The target is the transcriptional regulator MraZ from a Halothiobacillaceae bacterium.

Target sequence: MGEPVEKLSLRGAAELTLDDKGRMAIPARYREELMRHCGGEIVVTVDYTPGPYLFIYPRPQWETFQARLMELTGFDDGVRMVQRRMLGYAMDTTMDGQGRILISPTLRKEATLDKNTVLIGQNNRFELWNESAWQERNAEVKYSAELLDKLSSLAL

Starting minibinder sequence: SPPPPMSLEEMKAAFVVFMLQQEGEESPEETKEKFNQIAAPYLAELSEEDRRKFAEFQKEFVEALQ

Predicted complex (target, then binder):
Amino acid sequence: MGEPVEKLSLRGAAELTLDDKGRMAIPARYREELMRHCGGEIVVTVDYTPGPYLFIYPRPQWETFQARLMELTGFDDGVRMVQRRMLGYAMDTTMDGQGRILISPTLRKEATLDKNTVLIGQNNRFELWNESAWQERNAEVKYSAELLDKLSSLAL
Amino acid sequence: SPPPPMSLEEMKAAFVVFMLQQEGEESPEETKEKFNQIAAPYLAELSEEDRRKFAEFQKEFVEALQ
Repeated sequence: MGEPVEKLSLRGAAELTLDDKGRMAIPARYREELMRHCGGEIVVTVDYTPGPYLFIYPRPQWETFQARLMELTGFDDGVRMVQRRMLGYAMDTTMDGQGRILISPTLRKEATLDKNTVLIGQNNRFELWNESAWQERNAEVKYSAELLDKLSSLAL
Repeated sequence: SPPPPMSLEEMKAAFVVFMLQQEGEESPEETKEKFNQIAAPYLAELSEEDRRKFAEFQKEFVEALQ
């Protein structure tokens, strides 16, 4: 379906705070789009390997991902690894009247989330990062790119 | 320092997630090429045998998506 006007376009970054119960307010710029596309229905899960972030999907996008993943059952051990982690940790949640979603204690512990987080748009989903880990990841990437440039010039 | 190497199994899982998370107008082949560009440092750390196995896995996976 090529319908650009109705297609999800979740982009940008936002620094967010989890409250004492593990709730976070979805930035206002995404709320209308999420309500329109999925009624605020959300699935939160982990990646295939432990890391300092979670995936946050609008339910329809999660159902598409899950259906595609399940069609590949038995294809390879790599698929089984993904199934075990991402389906096993998946948690349904719904955005409340104030635009907040709950991140369970289990998911917060698994992703080493604390009070300070960064929400990263990825068009059809979000990543929710531990803020310190996000800042370290960004610094590491910049350093690696600079090193590669220097090595390329020396090799010639 | 560079990121830790990934095992062949981890590379396969990373590829599965990357391929299945992509939504839009790109072909599976285009998405595979994007993965390989991003993952180049990790692919370079694999043995020649594991790179060959990974390439074969990618080929079969892309065909299965079509």

All structures and binding changes described here are computed predictions, not laboratory measurements.

The first trial is L20Q, in helix 1 of the binder, and the variant's predicted grip on the target is far looser than before. Leucine rests against target F65, R68, L69 and L72, and its backbone hydrogen-bonds to R68. With glutamine, the binder cannot be placed reliably on the target, plausibly because a polar amide suits this largely hydrophobic patch poorly. The starting design remains the incumbent, the best design so far.

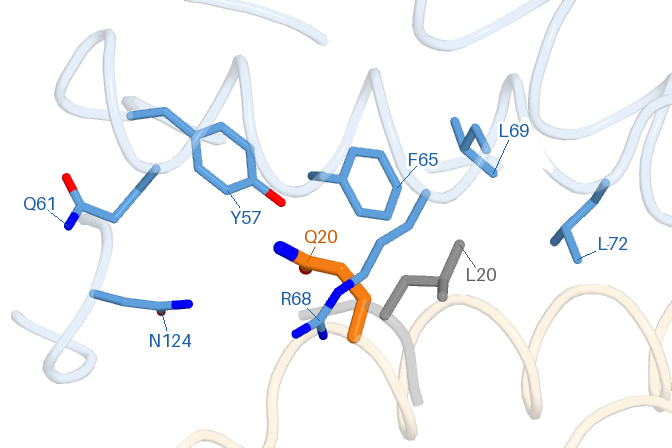
L20Q among target F65, R68, L69 and L72, with the old side chain gray, the new one orange and target residues blue. In every panel, a dashed line is a polar contact in that particular model; a bond that most other predictions lack is treated as absent in the text.

The computed binding call for F61V/A64K, both in helix 3, is a gain. The smaller valine keeps phenylalanine's contacts with target L72 and F75. Alanine 64 only grazes those two residues, whereas lysine lies against both and reaches target E71. Its long aliphatic stem may cover the hydrophobic surface while leaving its charge near the glutamate, although neither mutation can be credited alone. Both are carried forward.

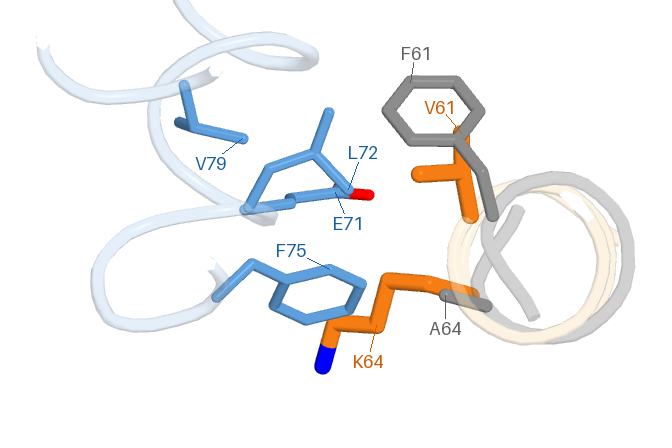
F61V/A64K beside target E71, L72, F75 and V79.

A39Y/E60R is predicted to leave the binder attached more tightly. Position 39, in helix 2, has no stable target contact before or after. In helix 3, arginine 60 keeps glutamate's contact with target F75 and adds a hydrogen bond to its backbone. That bond and a positive charge near the target's acidic D76 and D77 offer a likely explanation, but an indirect contribution from the tyrosine is possible. This variant becomes the incumbent.

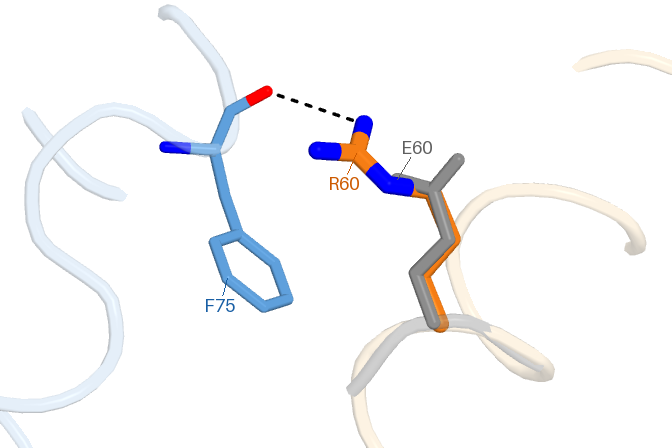
E60R next to target F75.

Given A14S/R60H, the variant is expected to fall far short of the incumbent in binding the target. Serine 14, in helix 1, sits against target Y48 as alanine does. Histidine 60 still meets target F75 but loses the hydrogen bond to its backbone. The missing bond and the added polarity beside an aromatic ring could both contribute, and the pair is discarded.

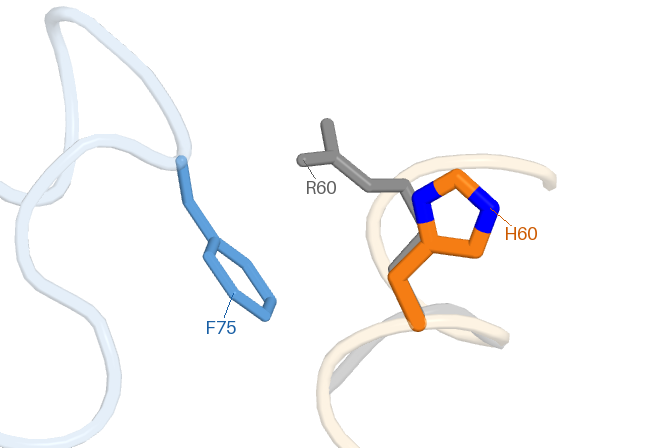
R60H alongside target F75.

With Q21F/L65A, the modelled binder holds the target much less firmly. Binder Q21, at the end of helix 1, hydrogen-bonds to target Y57 and R125, and through its backbone to N124 and R125. Phenylalanine contacts target F55, F65 and R125 but makes none of these bonds. In helix 3, L65A removes only a glancing contact with target R68, so the lost bonds seem the likelier cause. Neither mutation is kept.

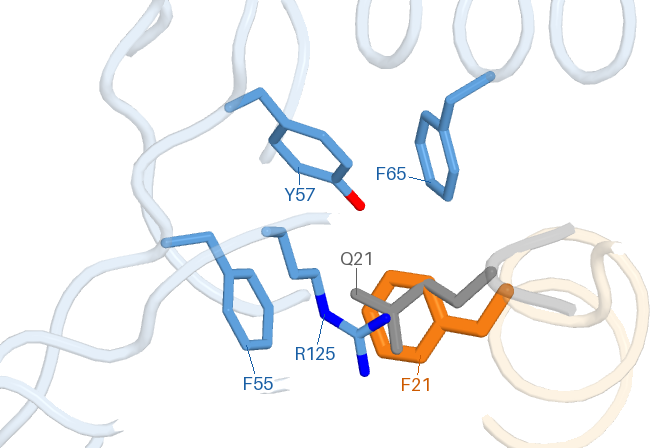
Q21F among target F55, Y57, F65 and R125.

The E9Q variant's predicted grip is about the same as the incumbent's. Binder E9, early in helix 1, touches target D77 and M81, which brings two negative charges together. Glutamine removes one charge and keeps both contacts. The apparent repulsion therefore seems to cost little, and E9 stays.

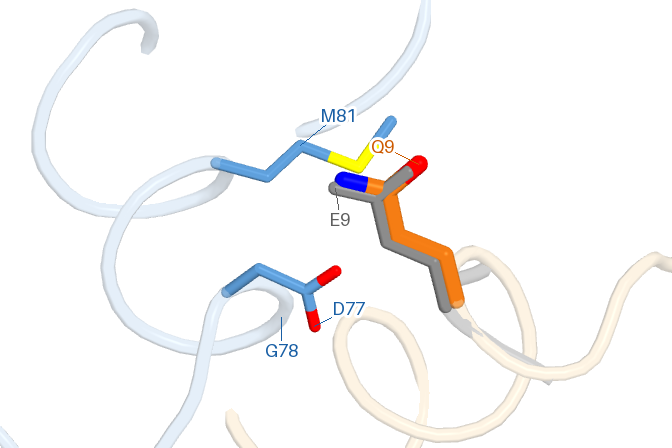
E9Q near target D77, G78 and M81.

For V16F/K64H, the computed binding call is a large loss. Binder V16, in helix 1, fits against target L72 and V82, while phenylalanine meets L72, F75, D76 and V79. Histidine 64 gives up lysine's contact with target E71. The binder also shifts, and its E9 leaves target D77 and M81. The bulky ring may be displacing helix 1, though its effect cannot be separated from the histidine's. The incumbent stands.

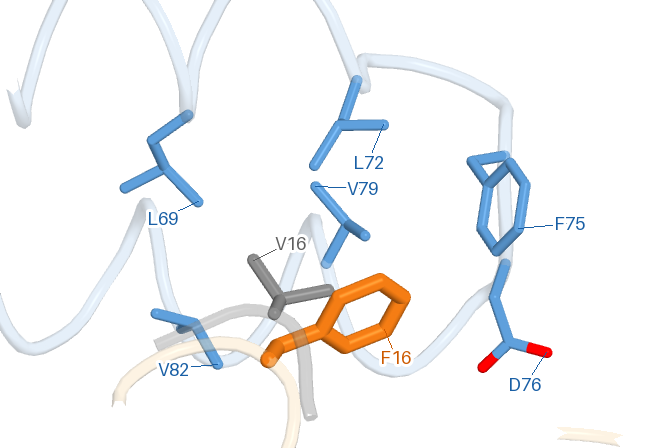
V16F surrounded by target L72, F75, D76, V79 and V82.

Q21M/L65R is predicted to leave the binder attached far less tightly. Methionine 21 contacts target F55, F65 and R125 but, like phenylalanine, forfeits glutamine's hydrogen bonds. Arginine 65 lies against target R68, putting two positive charges close together. Either change could account for the loss, and both are dropped.

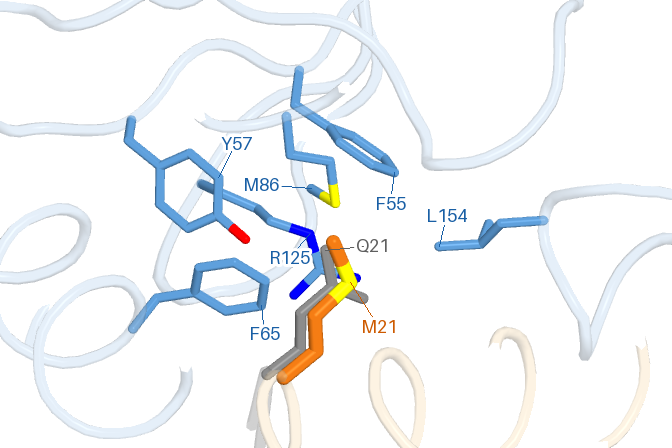
Q21M with target F55, Y57, F65, M86 and R125.

Given E9Q/V17I, the variant is expected to bind less well than the incumbent. Glutamine 9 now hydrogen-bonds to target Y48, and isoleucine 17, also in helix 1, adds target M86 to valine's contacts with Y48 and V82. However, binder A14 loses target Y48, and binder V16 loses target V82. Because E9Q alone changes little, the extra bulk at 17 is the likelier cause, perhaps by lifting its neighbours away. The pair is not retained.

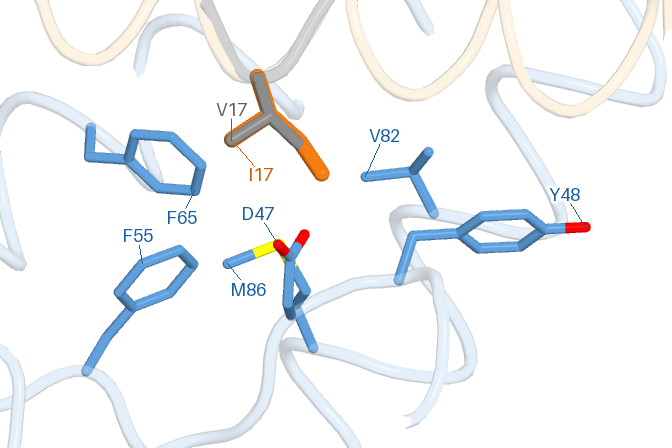
V17I facing target Y48, V82 and M86.

With E25H/F57Y, the binder is predicted to hold the target less firmly. Histidine 25, in a loop, turns a marginal contact with target K7 into a hydrogen bond. Tyrosine 57, in helix 3, gains a hydrogen bond to target D76 but loses phenylalanine's contact with target V79, and binder E9 and K12 also lose packing. The new bonds apparently do not repay these losses, and the incumbent is unchanged.

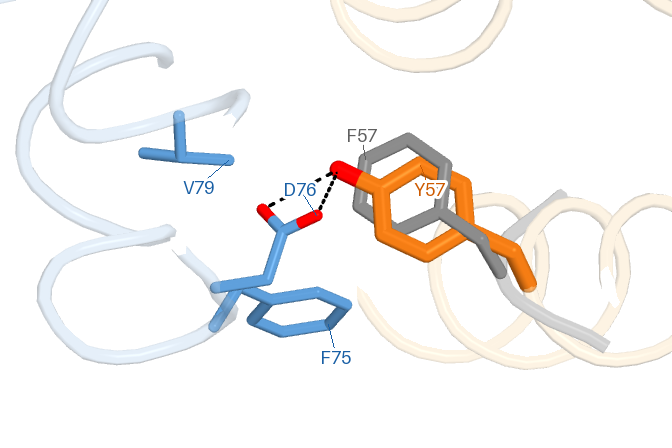
F57Y beside target F75, D76 and V79.

The A14I/R60Q variant's modelled grip is looser than before. Despite its size, isoleucine 14 only brushes target Y48 and T49, whereas alanine sits snugly on Y48. Glutamine 60 stays on target F75 without arginine's hydrogen bond to its backbone. As with A14S/R60H, the result could reflect a preference for alanine at 14, arginine at 60, or both. Neither mutation goes forward.

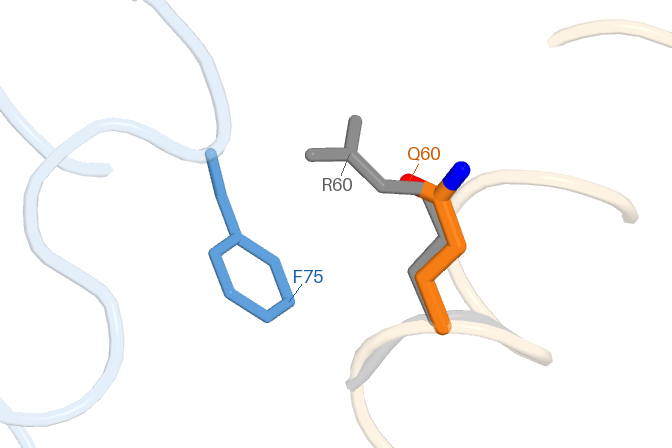
R60Q against target F75.

The computed binding call for K12Q, in helix 1, is a gain. Lysine forms a salt bridge with target D76, while glutamine hydrogen-bonds to both D76 and the backbone of target G78. Binder R60 takes over the salt bridge, releasing its bond to the backbone of target F75, and binder F57 gains contact with F75. The neutral amide thus seems to let both helices engage this target loop more effectively. K12Q joins the incumbent.

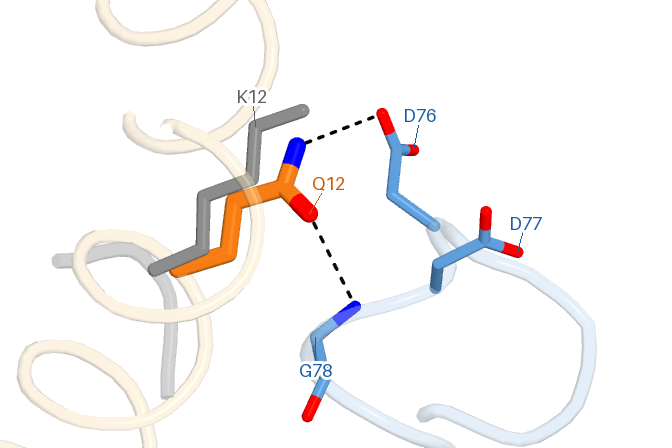
K12Q at target D76, D77 and G78.

L65A on its own is predicted to leave the binder attached about as tightly as before. Leucine only skims target R68, and alanine has no lasting contact, so this position near the binder's C-terminus appears to contribute little. That points to Q21F as the main liability in the earlier Q21F/L65A pair. The incumbent keeps L65.

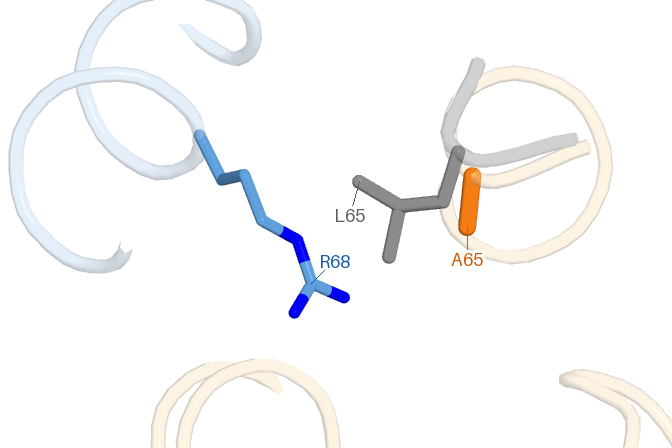
L65A near target R68.

Given Q12V/L20S, the variant is expected to fall short of the incumbent in binding. Valine 12 touches target D76 and G78 but cannot supply glutamine's hydrogen bonds. Serine 20 retains target F65 and L69 and exchanges packing on R68 for a backbone hydrogen bond, while binder A13 loses target G78 and M81. Fewer bonds at 12 and less hydrophobic surface at 20 may both matter. The pair is set aside.

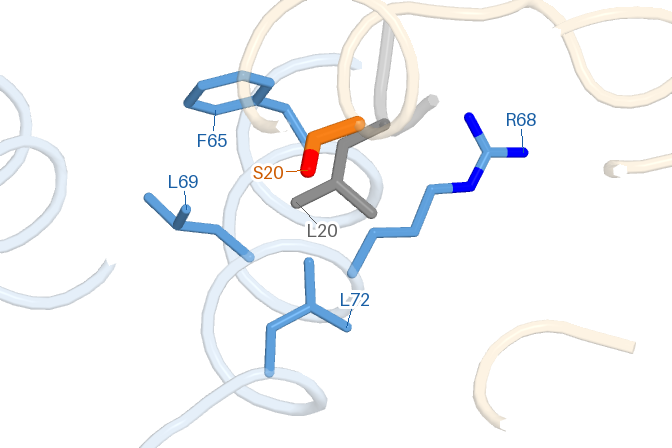
L20S among target F65, R68, L69 and L72.

With F57W/L65F, the modelled binder holds the target less firmly. Tryptophan 57 hydrogen-bonds to target D76 but loses F75 and V79, and the salt bridge from binder R60 disappears. The binder's new phenylalanine 65 settles against target R68 and L72. Both the tyrosine and tryptophan variants trade hydrophobic contact at 57 for a hydrogen bond, which suggests a poor exchange, although neither is tested alone. The incumbent remains.

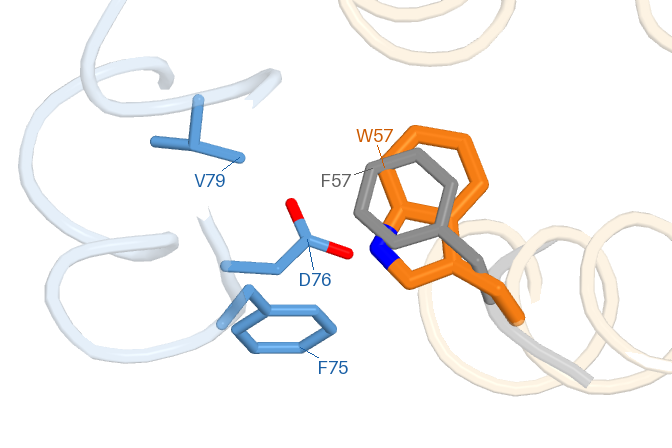
F57W next to target F75, D76 and V79.

The E9K variant's predicted grip is essentially no tighter or looser than before. Lysine keeps the contacts with target D77 and M81 and removes the pairing of like charges, but forms no salt bridge. Together with E9Q, this suggests that charge at binder position 9 matters little. E9 is retained.

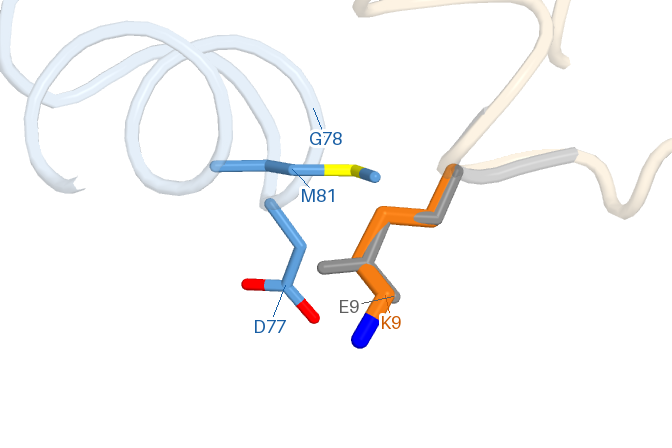
E9K beside target D77, G78 and M81.

For Q12R/V16D, the computed binding call is a large loss. In the incumbent, Q12 bonds to target D76 and G78, and V16 rests on target L72 and V82. The variant has no dependable bound arrangement, so its contacts cannot explain the result. Burying aspartate against hydrophobic side chains is a plausible cause, and arginine may also disturb the bonding at 12. Both mutations are rejected.

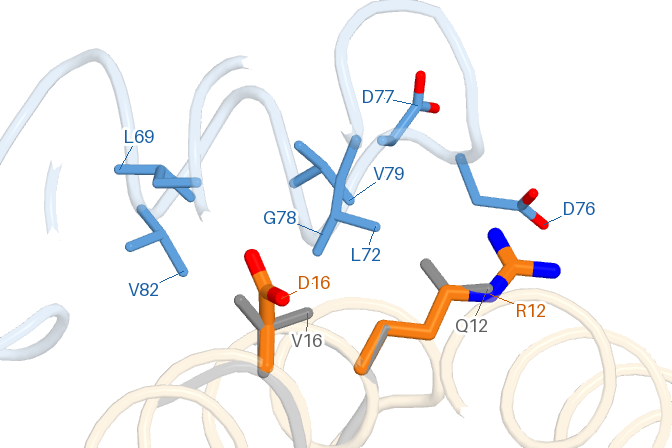
Q12R/V16D, laid onto the earlier design's pose, with target L72, D76, G78, V79 and V82.

Q21F alone is predicted to leave the binder attached less tightly. Phenylalanine touches the same target residues as glutamine, F55, F65 and R125, but loses the hydrogen bonds to target Y57 and R125. This single change supports the inference that the site needs a polar partner despite its aromatic lining. Q21 stays.

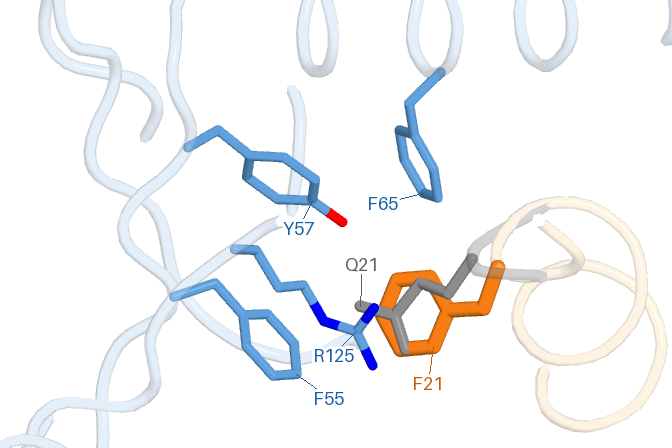
Q21F with target F55, Y57, F65 and R125.

Given L65M, the variant is expected to roughly equal the incumbent in binding the target. Methionine makes fuller contact with target R68 than leucine does, without evident benefit. As with L65A, packing at this spot seems to carry little weight, and the mutation is not adopted.

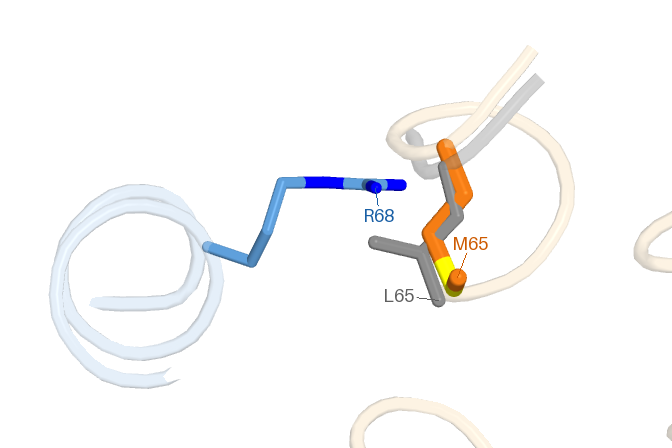
L65M alongside target R68.

The best design overall is the incumbent established by K12Q, which carries K12Q/A39Y/E60R/F61V/A64K. Its interface is modelled with confidence, and it is predicted to bind far better than the starting design.

Final sequence: SPPPPMSLEEMQAAFVVFMLQQEGEESPEETKEKFNQIYAPYLAELSEEDRRKFAEFQKRVVEKLQ

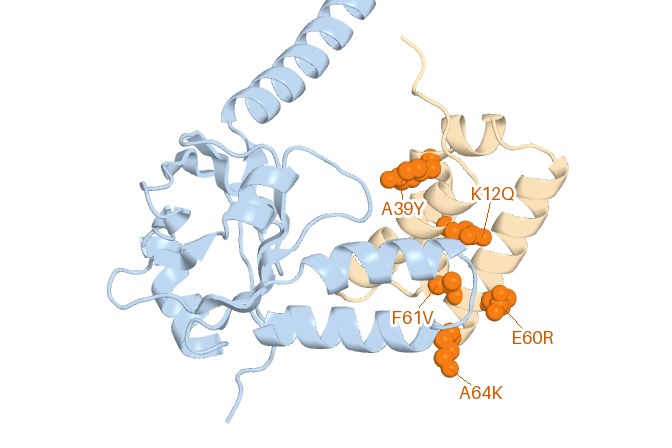
The final complex, with the target pale blue, the binder pale orange and the side chains that differ from the start as orange spheres.

Against MraZ, the predictions favor a binder whose helix 1 presents closely fitting hydrophobic side chains: leucine at 20 for target F65 and L69, valines at 16 and 17 for target L72, V82 and Y48, and alanines at 13 and 14 against target Y48. Glutamines flank this strip, with binder Q21 hydrogen-bonding to target Y57 and R125, and binder Q12 to target D76 and G78. On helix 3, the favored combination is F57, R60, V61 and K64, which together surround target F75, reach E71, L72 and V79, and form a salt bridge with D76. Single mutations support the preferences at binder positions 12, 20 and 21, while the others rest on paired mutations or contacts alone.

The predictions disfavor polar or charged residues at binder positions 16 and 20, hydrophobic replacements at 21 and, less certainly, extra bulk at 14, 16, 17 or 57 and the loss of arginine at 60. Changing the charge at 9, or placing alanine or methionine at 65, is expected to do little. An added contact or hydrogen bond tends not to improve predicted binding when it comes at the expense of existing hydrophobic packing.